The starting design was a 67-residue minibinder that laid its first and third helices against a mostly helical face of the target, a DUF302 domain-containing protein from Actinomycetes.

Target: MDFTLEATVAEPYEQTLARVRAGLADAGFGVLTEIDLSATLRAKLGVETPPQVILGACRPQLAHRAVQADPRVAALLPCNVVVRSAGESATAVTVMDPDVLTSLSDRPGLSEVVADARTRLTGLLADLTEAEAGHAPRS

Starting design: NLLPEARRRRIIAELSRNIEIFRKVFPEEKLRYFRRKLEGARSPEEFREFRKEYLKEIDEEVEKAEQ

Computed backbone of the complex, before any changes:
Amino acid sequence: MDFTLEATVAEPYEQTLARVRAGLADAGFGVLTEIDLSATLRAKLGVETPPQVILGACRPQLAHRAVQADPRVAALLPCNVVVRSAGESATAVTVMDPDVLTSLSDRPGLSEVVADARTRLTGLLADLTEAEAGHAPRS
Amino acid sequence: NLLPEARRRRIIAELSRNIEIFRKVFPEEKLRYFRRKLEGARSPEEFREFRKEYLKEIDEEVEKAEQ
């Protein structure tokens, strides 16, 4: 199965990252964790990679409901949003597809949580690639 | 700006599946409203406004269920 939602944005990395942070906030997600992956790989392995960050996005209302429905899904939270430079004027944004949770668990109540989260995240990705909407927050 | 028809139909299909997940949460009249509004959306802004309204209604139903 495909486990991600993806968009490529025709913008530099830092600009896209700022829009992703604003879009997550607008969608009702906070960022609970942040891993500067490119810096970590450089520090640990001595390899140079394009700028890349992993944001652990969480909407507590949804996370609480998901764990109530099936405590095991906590192992797959928070929802990771990956922002990676794809060139000087291009940035890739990859989000864990919440449908993964319902592909792995059949507990009642989880489908609604997943559908809610997926609507918010697909809307965020749509806003990023439809860049001239003029409504994206500025940082 | 209007979306290309293929892209528009893909978005409608995804959101329609989402609405059907909530079919037992909303009154039938509200489901018909959402389905009609979704089918009529053509621009990115119209889909953005649909998502905003739809998510607000979900939030209200969740709040009621917690009482």
């Amino acid at each position: 199965m495909d486990f991600t939602l993806e968009a490529t944005v025709a913008e530099p990395y830092e600009q896209t990252l700022a829009r992703v942070r604003a879009g997550l906030a607008d969608a009702g997600f906070g960022v609970l964790t942040e891993i500067d992956l490119s810096a970590t790989l450089r520090a640990k392995l001595g390899v140079e990679t394009p700028p890349q960050v992993i944001l652990g996005a969480c909407r507590p209302q949804l996370a609480h409901r998901a764990v109530q429905a099936d405590p095991r899904v906590a192992a797959l939270l928070p929802c990771n949003v990956v922002v990676r430079s794809a060139g000087e004027s291009a940035t890739a944004v990859t989000v864990m597809d919440p449908d993964v949770l319902t592909s792995l668990s059949d507990r009642p109540g989880l489908s609604e949580v997943v559908a809610d989260a997926r609507t918010r995240l697909t809307g965020l990705l749509a806003d990023l690639t439809e860049a001239e909407a003029g409504h994206a927050p500025r940082s | 700006n209007l979306l290309p028809e293929a892209r528009r139909r893909r978005i409608i299909a995804e959101l329609s599946r989402n609405i059907e997940i909530f079919r037992k949460v909303f009154p039938e009249e509200k489901l018909r409203y959402f389905r009609r509004k979704l089918e009529g959306a053509r621009s990115p802004e119209e889909f953005r406004e649909f998502r905003k309204e739809y998510l607000k209604e979900i939030d209200e139903e969740v709040e009621k269920a917690e009482q």

On the binder's first helix, Asn18, Ile21 and Phe22 gathered around the target's Ala115, while Arg7 and Glu14 formed salt bridges with its Glu130 and Arg118. The third helix ran from Pro44, against the target's Glu130, to Val62, against its Arg65. All structures and effects described here were computed, not measured. Each step mutated the best binder so far, the parent sequence.

## Step 1: position 3

Arginine in place of Leu3 brought a predicted gain in complex formation and was carried forward. The loop leucine had only grazed the target's Glu130, and the arginine found no steady partner. Elsewhere, binder Asn1 and Ile11 picked up the target's Thr8 and Ala126, while Asn18 and Ile21 each lost some packing. Any benefit was probably indirect.

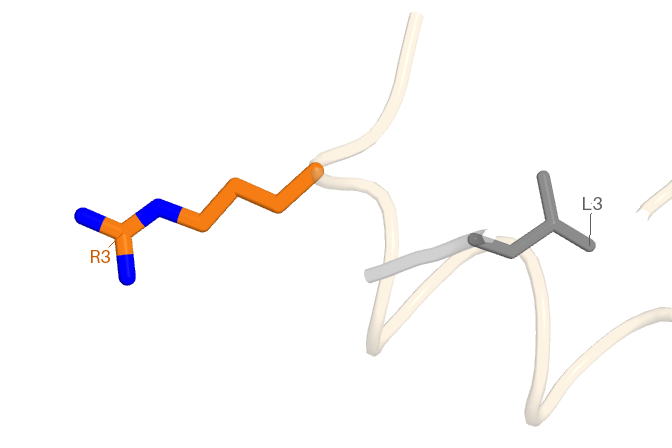
Arginine in place of Leu3, with the old binder laid onto the new pose; old side chains are gray, new ones orange and target residues blue, though none is near enough to draw here. Here and below, any dashes link polar atoms that lie close in one sampled model; the text goes by what most predictions agree on, which may be fewer bonds.

## Step 2: position 62

With arginine in place of Val62, modelled binding was diminished. Like the valine, it packed against the target's Arg65, and it added a salt bridge to Glu112. That put two positive charges close together, which may have outweighed the bridge. The new Asn1 and Ile11 contacts also disappeared, and the parent sequence stood.

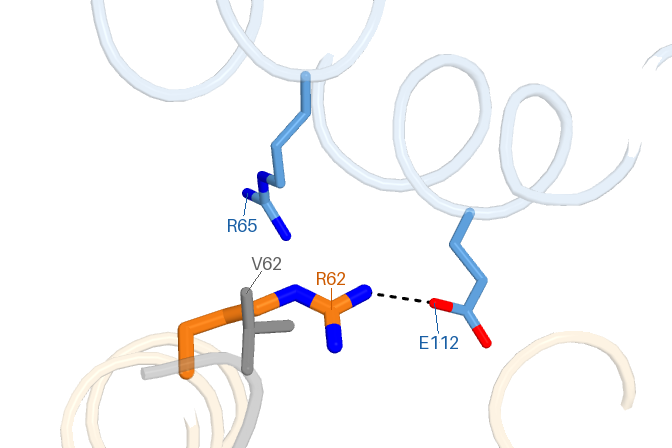
Arginine in place of Val62, with target Arg65 and Glu112.

## Step 3: positions 18 and 62

Serine in place of Asn18, together with arginine in place of Val62, was expected to improve binding, and both were kept. Serine retained the hydrogen bond to the target's Thr119 but gave up the one to the Ala115 backbone. Arg62 again lay against target Arg65, without the salt bridge. Since Arg62 alone had hurt, serine made the difference in this background, perhaps because a smaller side chain let the helix sit more comfortably.

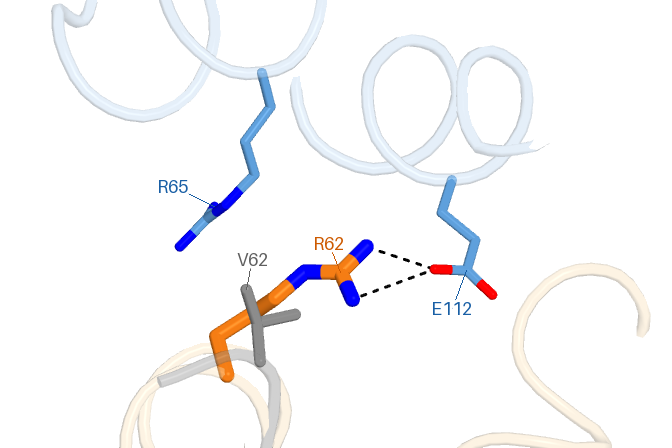
Arginine in place of Val62 in the double mutant, with target Arg65 and Glu112.

## Step 4: positions 15 and 55

Valine in place of Leu15 plus arginine in place of Leu55 gave a far worse predicted binder, and the pair was dropped. Leu15 had only brushed the target's Thr119, whereas Leu55 had packed against Thr119 and Arg120. The mutant could not be placed reliably. A positive charge beside target Arg120 was a plausible culprit, but neither mutation was tested alone.

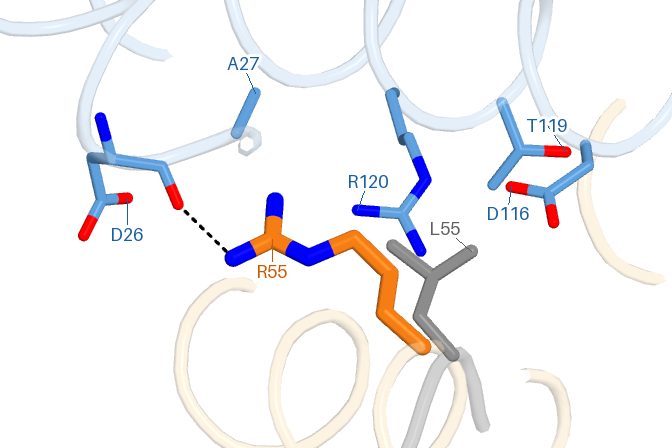
Arginine in place of Leu55, with target residues including Asp116, Thr119 and Arg120.

## Step 5: position 18

Aspartate in place of Ser18 meant a probable severe impairment, so serine stayed. Its hydroxyl had hydrogen-bonded to the target's Thr119, and the mutant had no dependable pose. A carboxylate is costly to strip of water, which may have made it a poor fit so near target Ala115.

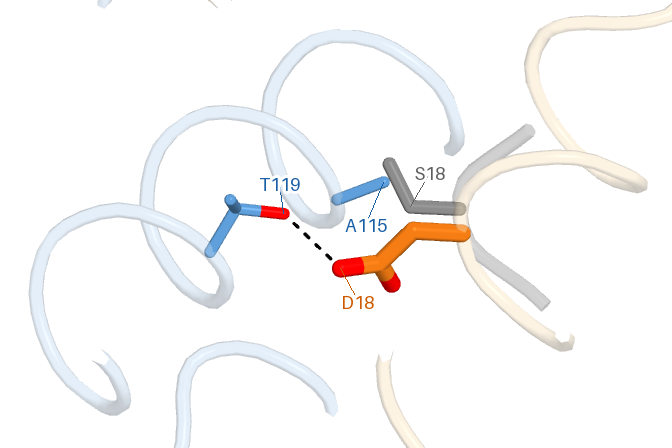
Aspartate in place of Ser18, with target Ala115 and Thr119.

## Step 6: position 45

Alanine in place of Glu45 appeared inconsequential for predicted binding and was not adopted. Neither side chain held a lasting contact with the target, so there was apparently little to lose.

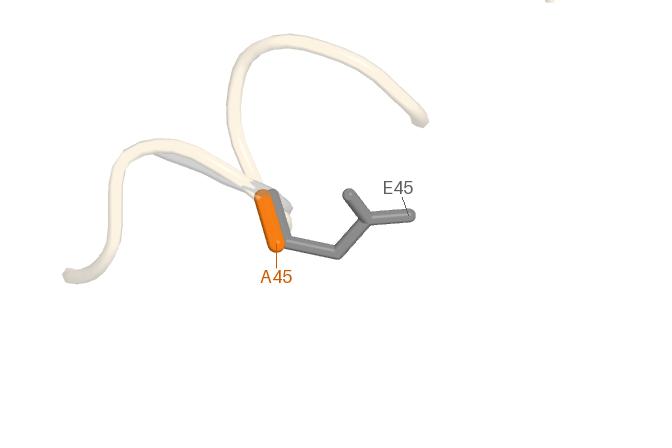
Alanine in place of Glu45, with no target residue near enough to draw.

## Step 7: position 51

Glutamine in place of Arg51 produced a predicted loss in complex formation and was discarded. The arginine had lain over the target's Gly123, where the absence of a side chain leaves room for a long neighbor. Glutamine packed on Thr119 instead. Binder Ser18 lost its hydrogen bond to that threonine, and Arg48 its salt bridge to target Glu130, suggesting that the disturbance had spread.

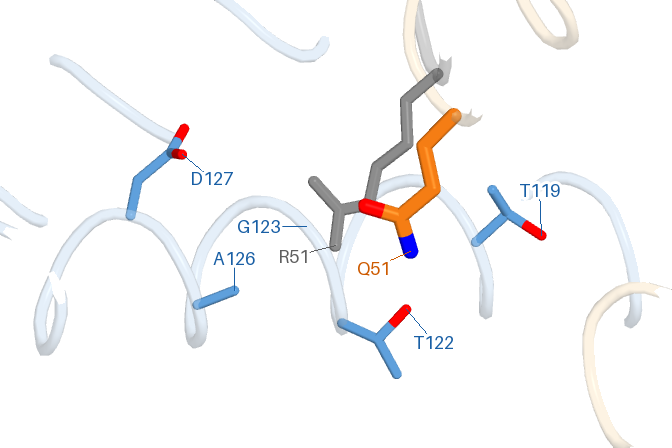
Glutamine in place of Arg51, with target residues including Thr119, Gly123 and Asp127.

## Step 8: position 51

With histidine in place of Arg51, modelled binding was sharply diminished, and arginine remained. No convincing arrangement of the complex emerged. Histidine and glutamine both lack arginine's reach and dependable positive charge, either of which may have mattered over the target's Gly123 and near its Asp127.

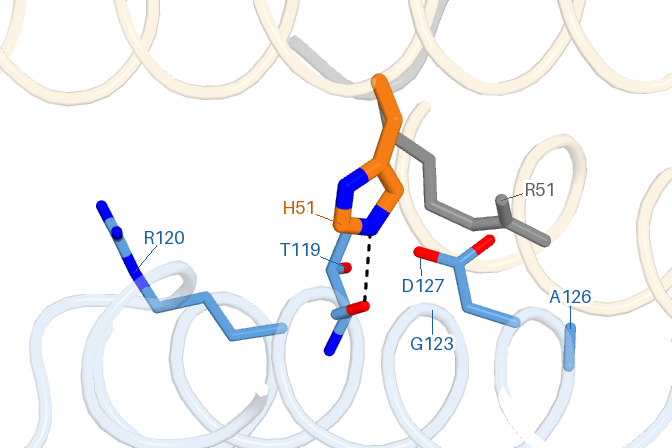
Histidine in place of Arg51, with target residues including Arg120, Gly123 and Asp127.

## Step 9: positions 7 and 62

Phenylalanine in place of Arg7, with lysine in place of Arg62, was expected to leave binding about as it was, and neither was kept. By now Arg7 only skimmed the target's Thr129, and the ring did no more at Ala126 and Glu130. Lysine bridged to target Glu112 but still pressed a positive charge against Arg65. Opposing effects could not be excluded.

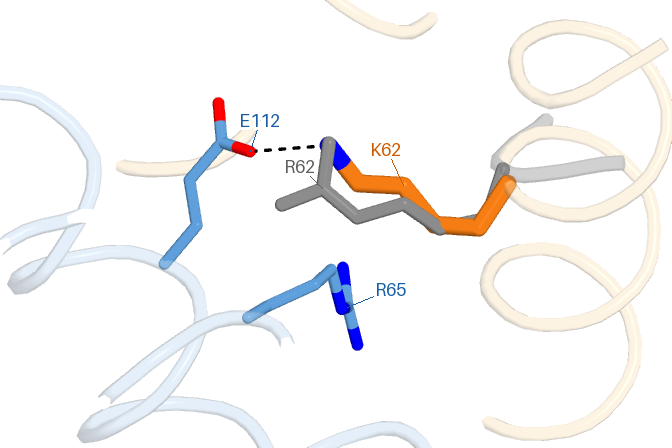
Lysine in place of Arg62, with target Arg65 and Glu112.

## Step 10: position 54

Threonine in place of Tyr54 made a much worse predicted binder and was rejected. The mutant had no trustworthy pose, although the tyrosine had scarcely reached the target's Thr119. So slight a contact did not explain the loss; the ring may have supported the binder's own packing.

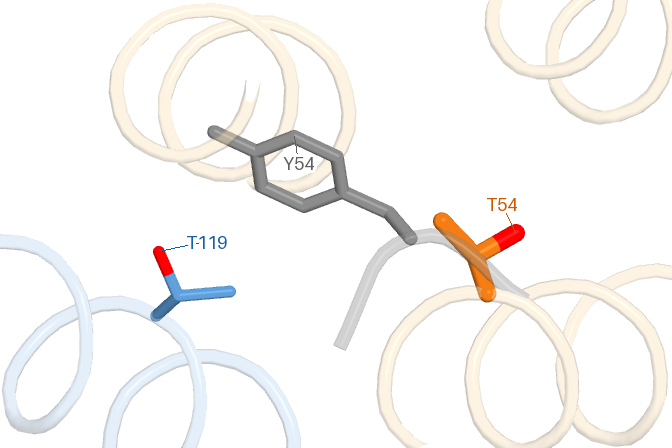
Threonine in place of Tyr54, with target Thr119.

## Step 11: position 22

Methionine in place of Phe22 was a probable improvement and entered the parent sequence. The phenylalanine had been packing only on the target's Glu112, whereas methionine covered Glu112, Ala115 and Asp116. Binder Tyr54 also settled against target Thr119. A flexible, nonpolar chain presumably followed the helix surface better than a rigid ring.

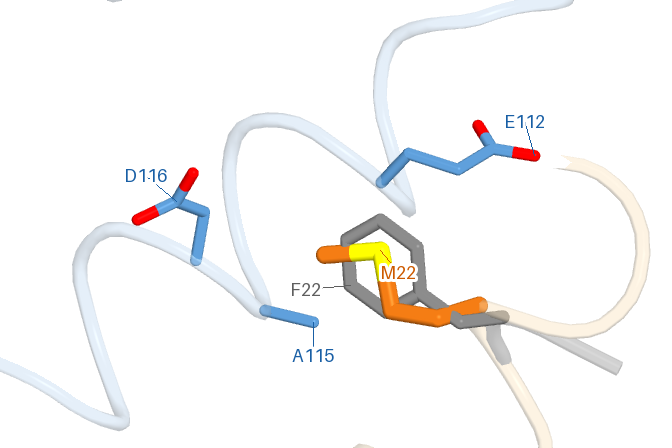
Methionine in place of Phe22, with target Glu112, Ala115 and Asp116.

## Step 12: position 45

Threonine in place of Glu45 appeared to make no real difference to predicted binding, so glutamate stayed. The threonine just grazed the target's Glu132, where glutamate had held no steady contact, consistent with a position outside the working interface.

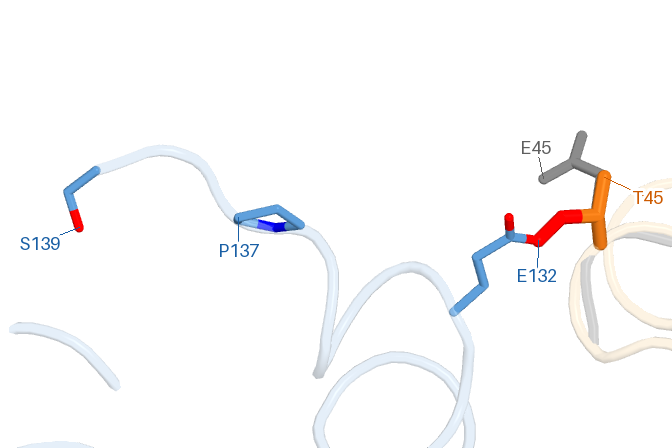
Threonine in place of Glu45, with target Glu132, Pro137 and Ser139.

## Step 13: position 22

Lysine in place of Met22 caused a large predicted loss in complex formation and was dropped. It still packed on the target's Asp116 and hydrogen-bonded to the Glu112 backbone, but it left Ala115 and brought its charge near Arg65. Binder Tyr54 came off target Thr119, and a new salt bridge from Arg51 to target Asp127 did not compensate. Despite the acidic neighbors, this spot seemed to need nonpolar packing.

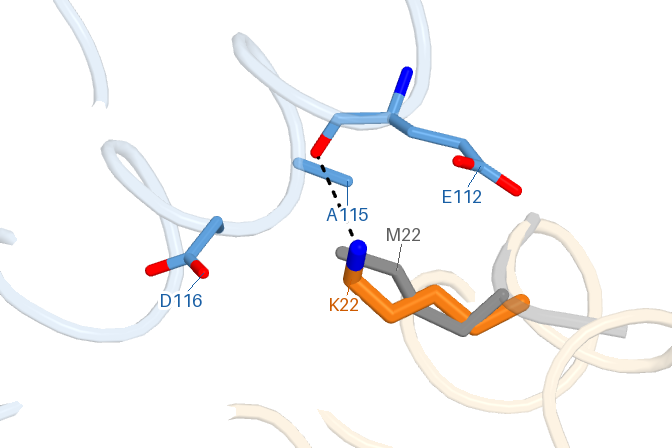
Lysine in place of Met22, with target Glu112, Ala115 and Asp116.

## Step 14: position 18

With arginine in place of Ser18, modelled binding was greatly diminished, and serine was retained. Arginine traded the hydrogen bond to the target's Thr119 for a salt bridge to Asp99 and packing on Ala115 and the like-charged Arg118. Binder Arg17 lost its own bridge to Asp99, so one pairing merely replaced another, and Met22 slipped off target Asp116. Taken with aspartate, this suggested a site suited to something small and neutral.

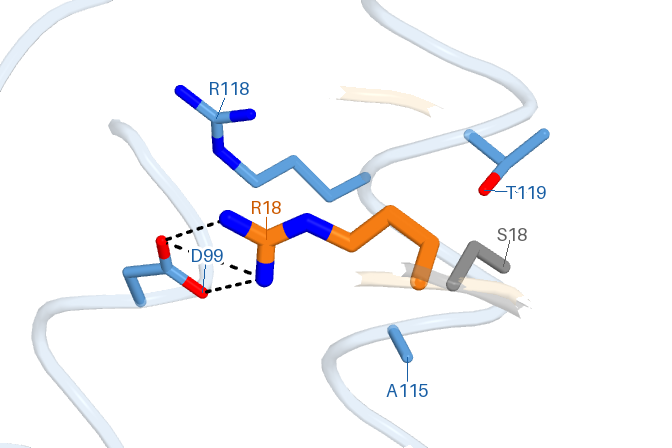
Arginine in place of Ser18, with target Asp99, Ala115, Arg118 and Thr119.

## Step 15: position 54

Glutamine in place of Tyr54 was expected to weaken binding severely and was not kept. The tyrosine had been packing on the target's Thr119, and without it the placement again became uncertain. Two smaller polar replacements had now fared badly, pointing to a need for the ring's bulk.

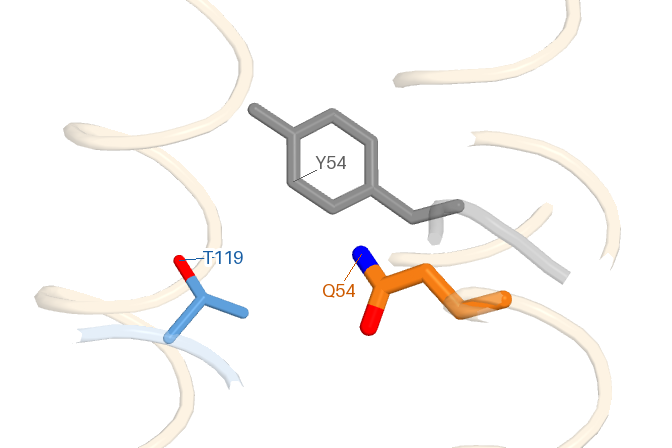
Glutamine in place of Tyr54, with target Thr119.

## Step 16: position 44

Glutamine in place of Pro44 gave essentially no change in predicted binding, and proline stayed. Both packed on the target's Glu130, so that contact apparently did not depend on the proline ring.

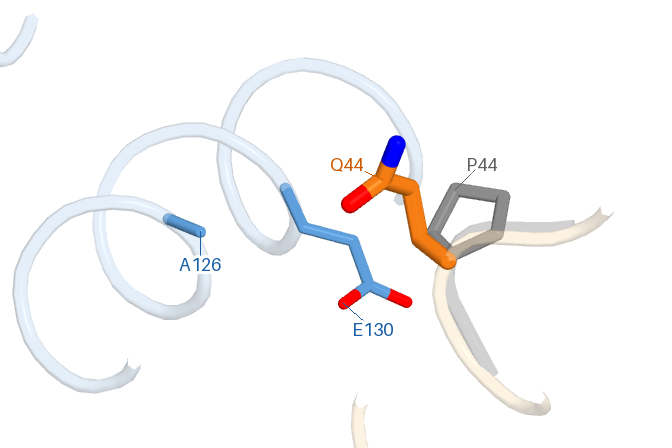
Glutamine in place of Pro44, with target Ala126 and Glu130.

## The resulting design and what the target favors

The best design came from step 11 and carried Arg3, Ser18, Met22 and Arg62. It was predicted to bind far better than the start, with a confidently modelled interface.

Final design: NLRPEARRRRIIAELSRSIEIMRKVFPEEKLRYFRRKLEGARSPEEFREFRKEYLKEIDEEREKAEQ

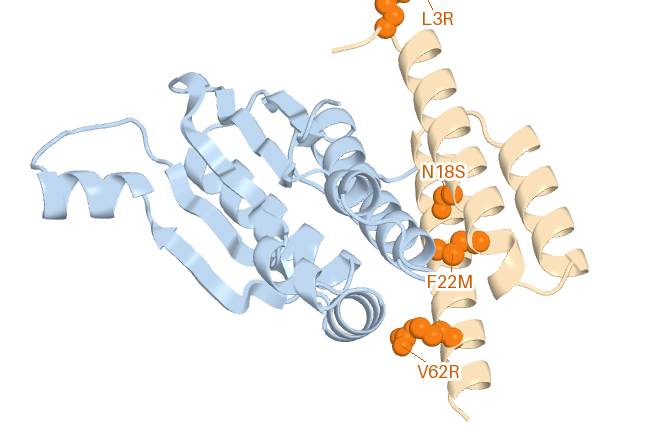
The whole final complex, with the target pale blue, the binder pale orange and the side chains that differ from the start as orange spheres.

On the binder's first helix, the predictions favored a small, neutral hydrogen-bonding residue at 18, facing the target's Thr119, and a flexible nonpolar one at 22, across Glu112, Ala115 and Asp116. On the third helix, they favored a long arginine at 51 over the target's Gly123, a bulky ring at 54 against Thr119 and, less certainly, leucine at 55 against Thr119 and Arg120.

Several contacts were never tested by mutation: binder Ile21 packed on target Ser111, Glu112 and Ala115, while salt bridges joined binder Arg17 to Asp99, Arg48 to Asp127 and Glu130, and Asp59 to Arg59 and Arg120. Binder positions 44 and 45 tolerated the replacements tried, and Arg3 helped without a steady contact.

The predictions argued against charge at binder positions 18 and 22, and against shorter replacements at 51 or 54. Arg62, beside the target's Arg65, was carried along with Ser18 and never showed a benefit of its own. New salt bridges were a poor guide, since they repeatedly appeared in designs predicted to bind worse.